The target is an antigen 5-like allergen, Cul n 1-like, from the mosquito Uranotaenia lowii.

Target sequence: MKTVHLIEAQYEVFSFKVLHDRALSDPIPVIAEVTQGFCLLAVVRSSLQDPNFCDPALCADGETHVACKANPGFGKPSGKTIPLDSAKQLLIVKTHNELRNKIATGKQNYTGGFYPEAARMTTIQWDDDLAFIAAANARKCVFNHDTCHNTASYPLAGQNIAFYRYSDGSAKMETVLPSLIEKWYAEYKDCKPAYTKEYPDGYKGPVIGHFTQIVGDRSDRVGCAVVQWTEKARRTFIYLVCNYARGNLIGVPVYTPGKVASQCTTGTNKNYPGLCSTEESVEYGF

Starting minibinder: MKIRLTREEFEELKALLEGVFDPEQIEKARLFIDPEKGEYLLDVEPGVPPPVKALLLKILRKRLV

The site consists mostly of loops, with nonpolar target residues such as L156, V252 and F286, accessible backbone around N248 and I250, and the acids D61 and E198. Every effect on binding described here is computed from predicted structures of the interface, and nothing is measured.

Each design mutates the template, the highest-ranked variant so far. Residues belong to the binder unless marked as the target's.

## Design 1

Q: What does P46->T/R61->P do?

A: Predicted binding is greatly reduced. R61, in helix 2, hydrogen-bonds to the backbone of target A57, L58 and C59, while loop residue P46 only grazes the target. Proline cannot make those bonds and may distort the helix, though the variant has no reliable placement to inspect.

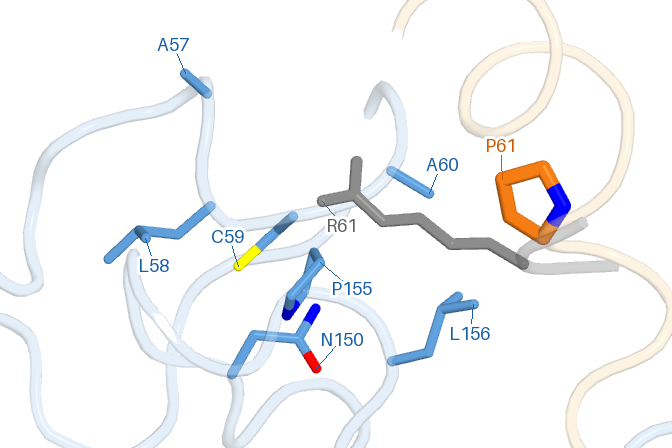
R61->P near target A57, L58 and C59, with the old side chain gray, the new one orange and target residues blue. Each close-up shows one of several predicted models, with close polar atoms joined by dashes; the description keeps to bonds found in a majority of the models.

## Design 2

Q: How does R4->K/K53->R fare?

A: Predicted binding is essentially unchanged, and the template stays. In strand 1, K4 preserves the salt bridge to target E198. In helix 2, R53 lies against target F286 as lysine does. Both mutations conserve a long, positive side chain.

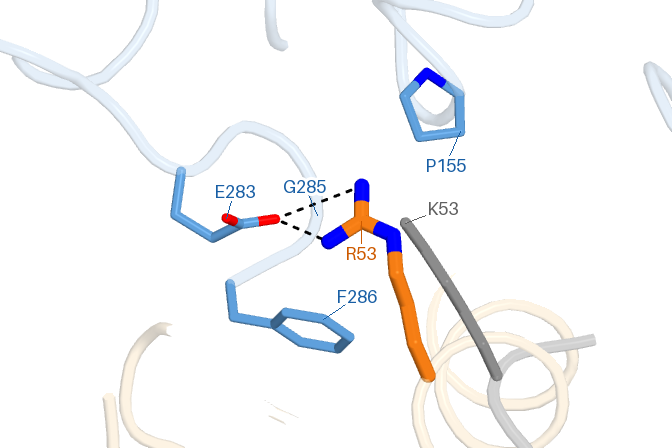
K53->R near target E283 and F286.

## Design 3

Q: What follows from V44->A/L64->P?

A: Computed binding drops sharply, leaving the pose uncertain. In the template, V44 in strand 3 touches target F286, and L64 in the tail nestles among target L156, G247 and L249. Both mutations probably remove useful nonpolar contact.

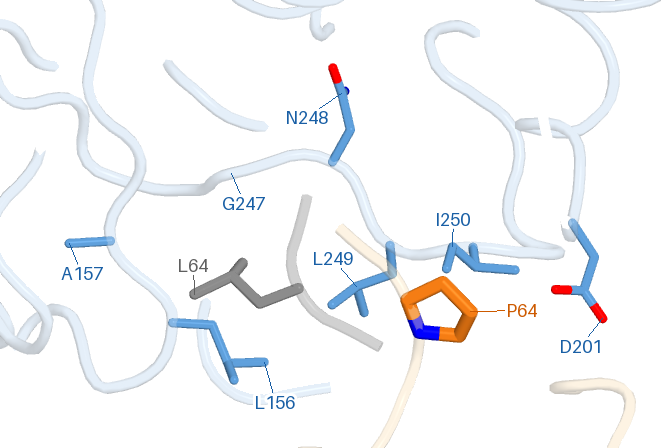
L64->P, overlaid on the template pose, near target L156, G247 and L249.

## Design 4

Q: What about R63->W/V65->N?

A: It underperforms badly in silico and cannot be placed reliably. R63, ending helix 2, pairs backbones with target I250, while V65 does so with target N248 and touches target Y199. A bulky ring and a polar amide may disturb this arrangement.

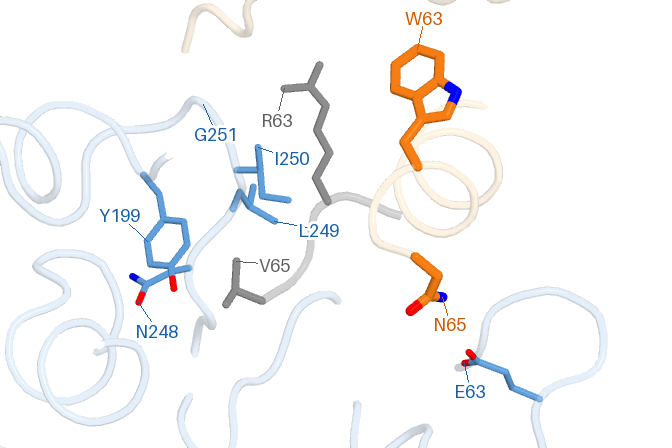
R63->W/V65->N, overlaid on the template pose, near target Y199, N248 and I250.

## Design 5

Q: How does K58->H/R63->L compare?

A: Predicted binding is reduced, with no dependable pose. Histidine probably forfeits the salt bridge from helical K58 to target D61, and leucine replaces the arginine lying along target L249 and I250. Either could be responsible.

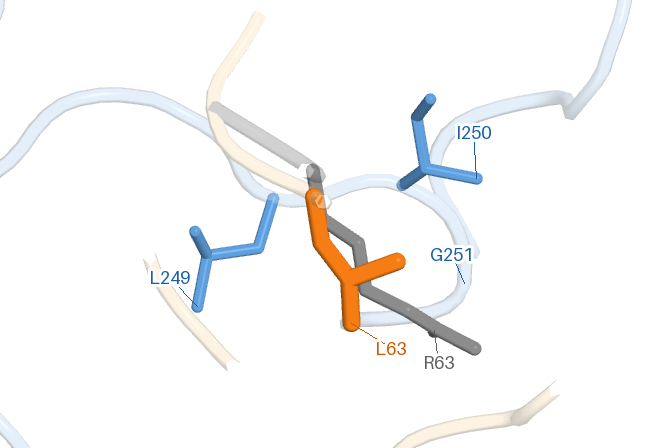
R63->L near target L249, I250 and G251.

## Design 6

Q: What happens with M1->Y/R4->N?

A: Computed binding holds about level, so the template remains. Y1 keeps methionine's contacts with target R218 and F286, reaches target V252 and hydrogen-bonds to target R246. The binder shifts, and the salt bridges from positions 4 and 58 disappear. Gains and losses may cancel.

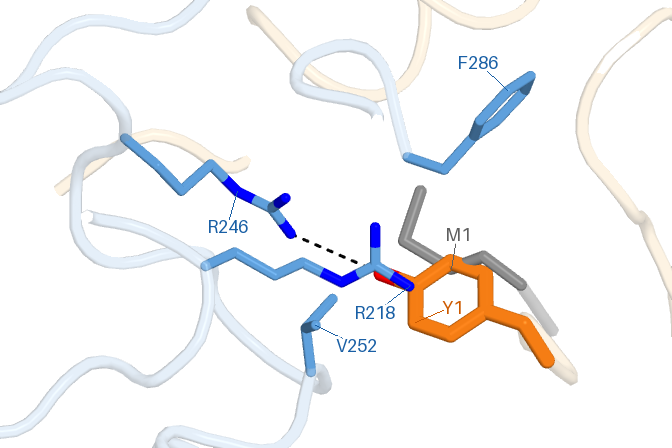
M1->Y near target R218, R246, V252 and F286.

## Design 7

Q: Where does R61->L/R63->K rank?

A: It outperforms in silico and becomes the template. In a shifted pose, L61 still touches target L156 but loses arginine's hydrogen bonds. K63 retains only the backbone pairing with target I250, and K58 loses its bridge to target D61. These losses do not explain the gain.

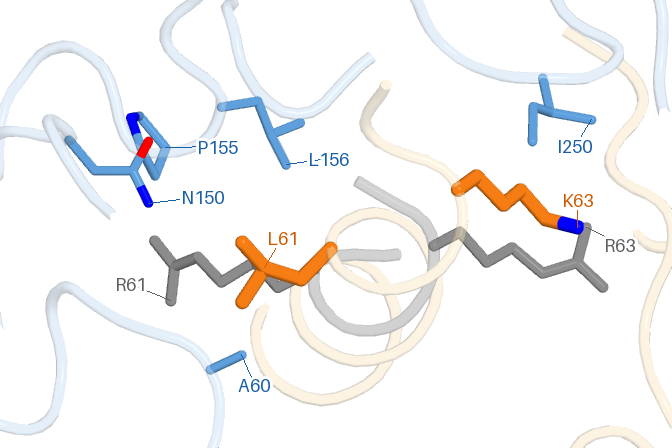
R61->L/R63->K near target L156 and I250, with the old binder overlaid on the new pose.

## Design 8

Q: What does L56->V/L57->I/L61->R do to the ranking?

A: Predicted binding is improved, and these helix 2 mutations carry forward. As the binder shifts, V56 stays against target F286, and I57 keeps target P155 while trading target L156 for G285. The restored R61 hydrogen-bonds to the backbone of target A57, L58 and P155, which may help, although its share is not isolated.

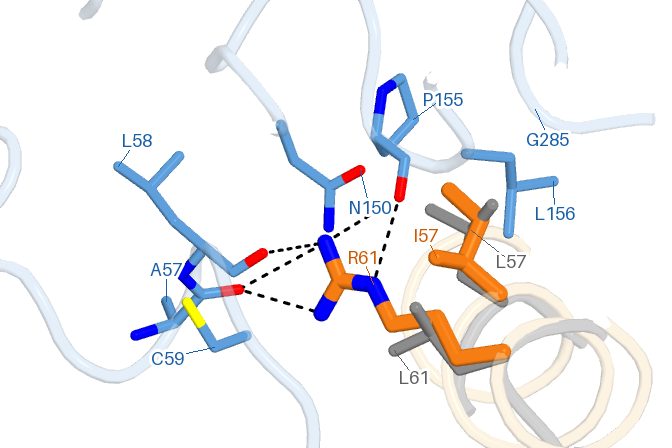
L57->I/L61->R near target A57, L58, P155 and G285.

## Design 9

Q: How does R4->Y/K63->V/L64->N perform?

A: Computed binding falls steeply, and no trustworthy pose emerges. Tyrosine lacks the charge R4 offers target E198, valine may unsettle the backbone pairing with target I250, and asparagine is a polar substitute for the leucine between target L156 and L249.

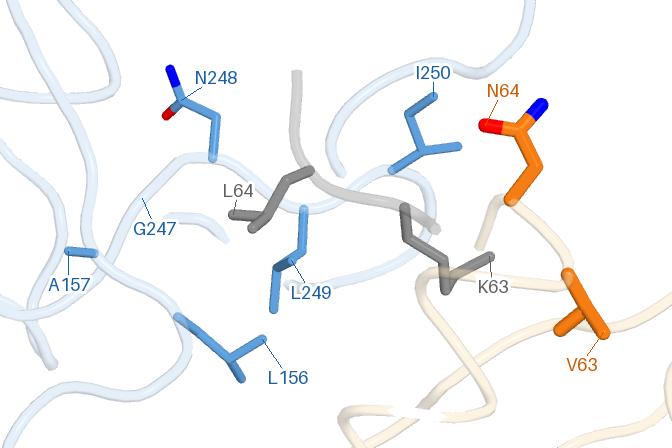
K63->V/L64->N, overlaid on the template pose, near target L156, L249 and I250.

## Design 10

Q: What comes of M1->L/K2->R?

A: Computed binding goes up, giving a new template. L1 keeps methionine's contacts with target R218, P253 and F286 and adds target V252. Position 2 only skims the target either way, so a snugger leucine fit is a plausible but unproven cause.

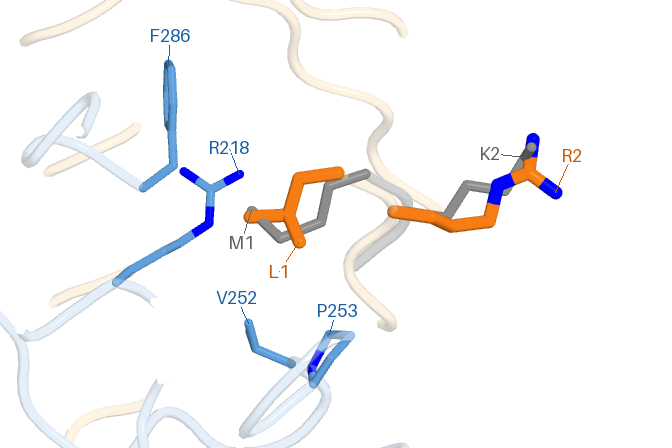
M1->L/K2->R near target R218, V252, P253 and F286.

## Design 11

Q: And R4->Y/K63->L?

A: Predicted binding is much reduced. L63 maintains the backbone pairing with target I250, but Y4 loses both the salt bridge to target E198 and the backbone bond to target G251. L1 and I3 also shed contacts, suggesting that strand 1 loosens.

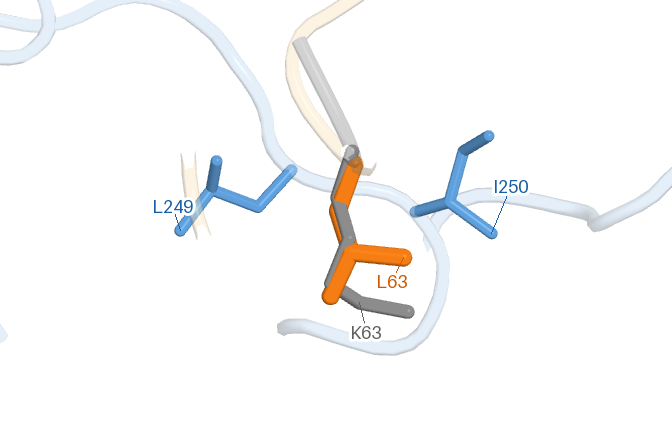
K63->L near target L249 and I250.

## Design 12

Q: What is the effect of L1->M/R4->K/K63->M?

A: The design underperforms in silico. M1 loses target R218 and P253, K4 makes no lasting contact, and M63 still pairs with target I250. Since K4 reaches target E198 in design 2, its detachment here probably depends on the surrounding sequence.

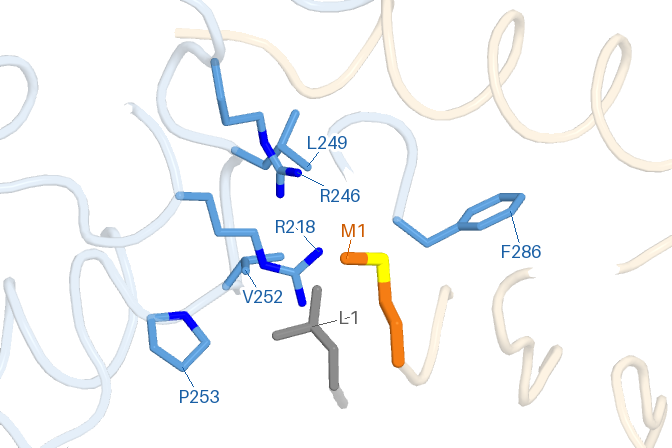
L1->M near target R218, V252, P253 and F286.

## Design 13

Q: How does I3->V/V65->Y turn out?

A: Computed binding goes far down. V3 still touches target V252, and Y65 keeps target Y199 and N248 while exchanging target I250 for G209. The binder moves and L1 loses contacts, perhaps because of the larger ring or the shorter strand residue.

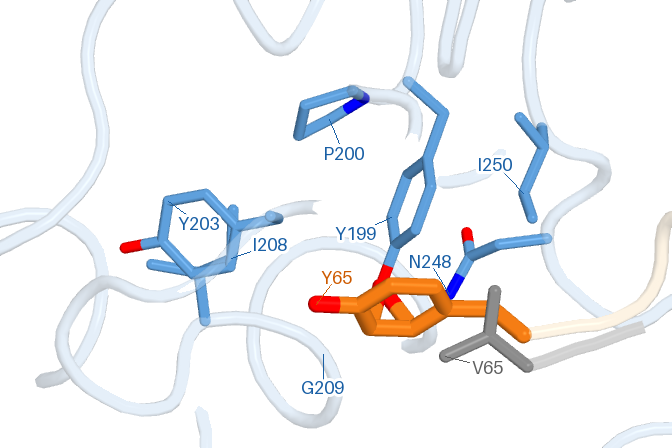
V65->Y near target Y199, G209 and N248.

## Design 14

Q: What results from V48->W/L64->Q?

A: Predicted binding is strongly reduced. Loop residue 48 touches target F286 before and after. Q64 stays between target L156 and L249 and gains a bond to the backbone of target A157, but loses target G247. That bond may not repay burying an amide, and strand 1 also loses contacts.

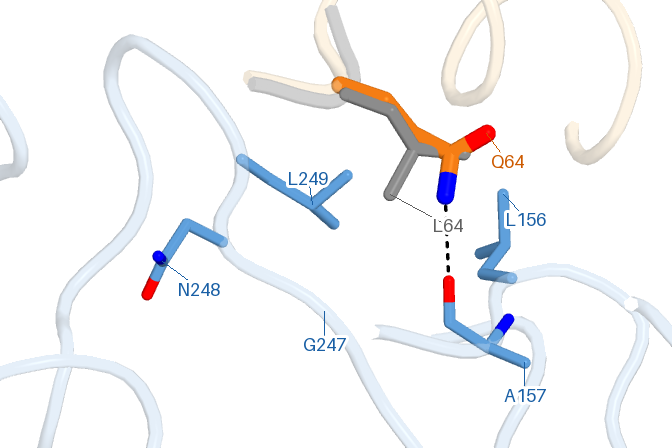
L64->Q near target L156, A157 and L249.

## Design 15

Q: Where does K58->E/R61->H/L64->F land?

A: It underperforms heavily in silico, without a credible pose. Glutamate may repel target D61, histidine lacks arginine's reach toward the backbone of target A57 and L58, and phenylalanine may crowd leucine's niche beside target L156.

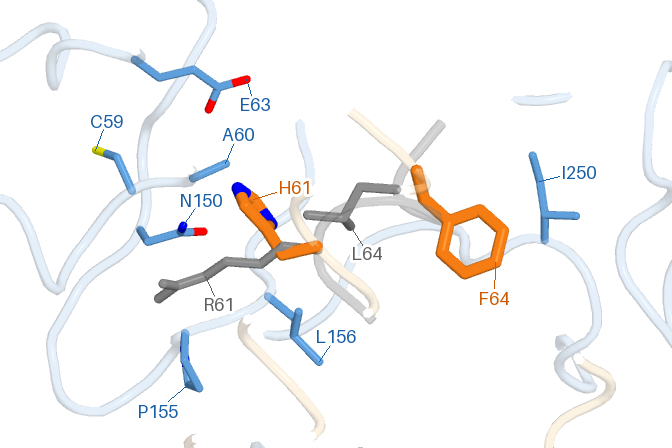
R61->H/L64->F, overlaid on the template pose, near target C59, P155 and L156.

## Design 16

Q: How does R4->K/F21->K fare?

A: Predicted binding is improved, and both mutations are kept. K4 preserves arginine's bonds to target E198 and G251 and also rests against the latter. Loop position 21 has no lasting target contact either way. K53 gains target E283 while V48 and V56 leave target F286, so the contacts offer no clear cause.

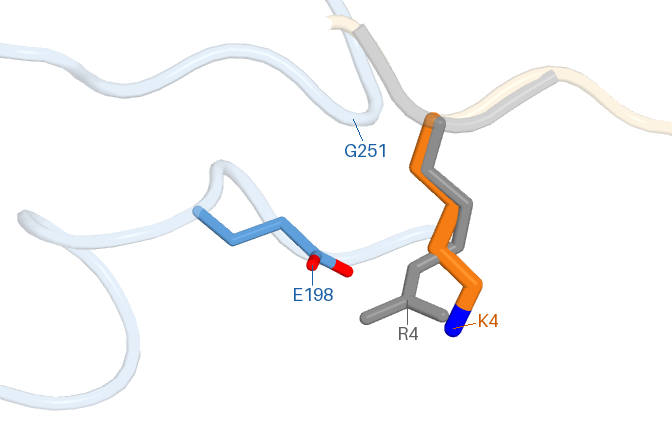
R4->K near target E198 and G251.

## What the target wants

Design 16 is the overall best, with a confidently modelled interface and far better predicted binding than the start. It carries M1->L/K2->R/R4->K/F21->K/L56->V/L57->I/R63->K.

Final sequence: LRIKLTREEFEELKALLEGVKDPEQIEKARLFIDPEKGEYLLDVEPGVPPPVKALVIKILRKKLV

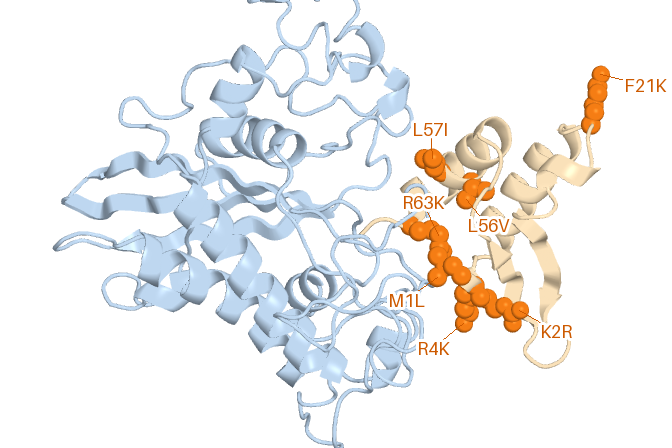
The final complex, with the target pale blue, the binder pale orange and side chains differing from the start as orange spheres.

Because every design combines mutations, preferences at single positions are inferences. In strand 1, the predictions favor nonpolar L1 and I3 against target V252, and lysine or arginine at position 4 facing target E198. In helix 2, they favor aliphatic I57 and L60 over the patch formed by target P155, L156 and F286. R61 reaches the target backbone, though leucine also serves there in an improved design.

At the C-terminus, the predictions favor K63 and compact V65 pairing backbones with target I250 and N248, and leucine at position 64 between target L156 and L249. They disfavor designs that put proline at the interface, replace L64 or V65 with polar or aromatic residues, or carry tyrosine at position 4 or a hydrophobic residue at position 63.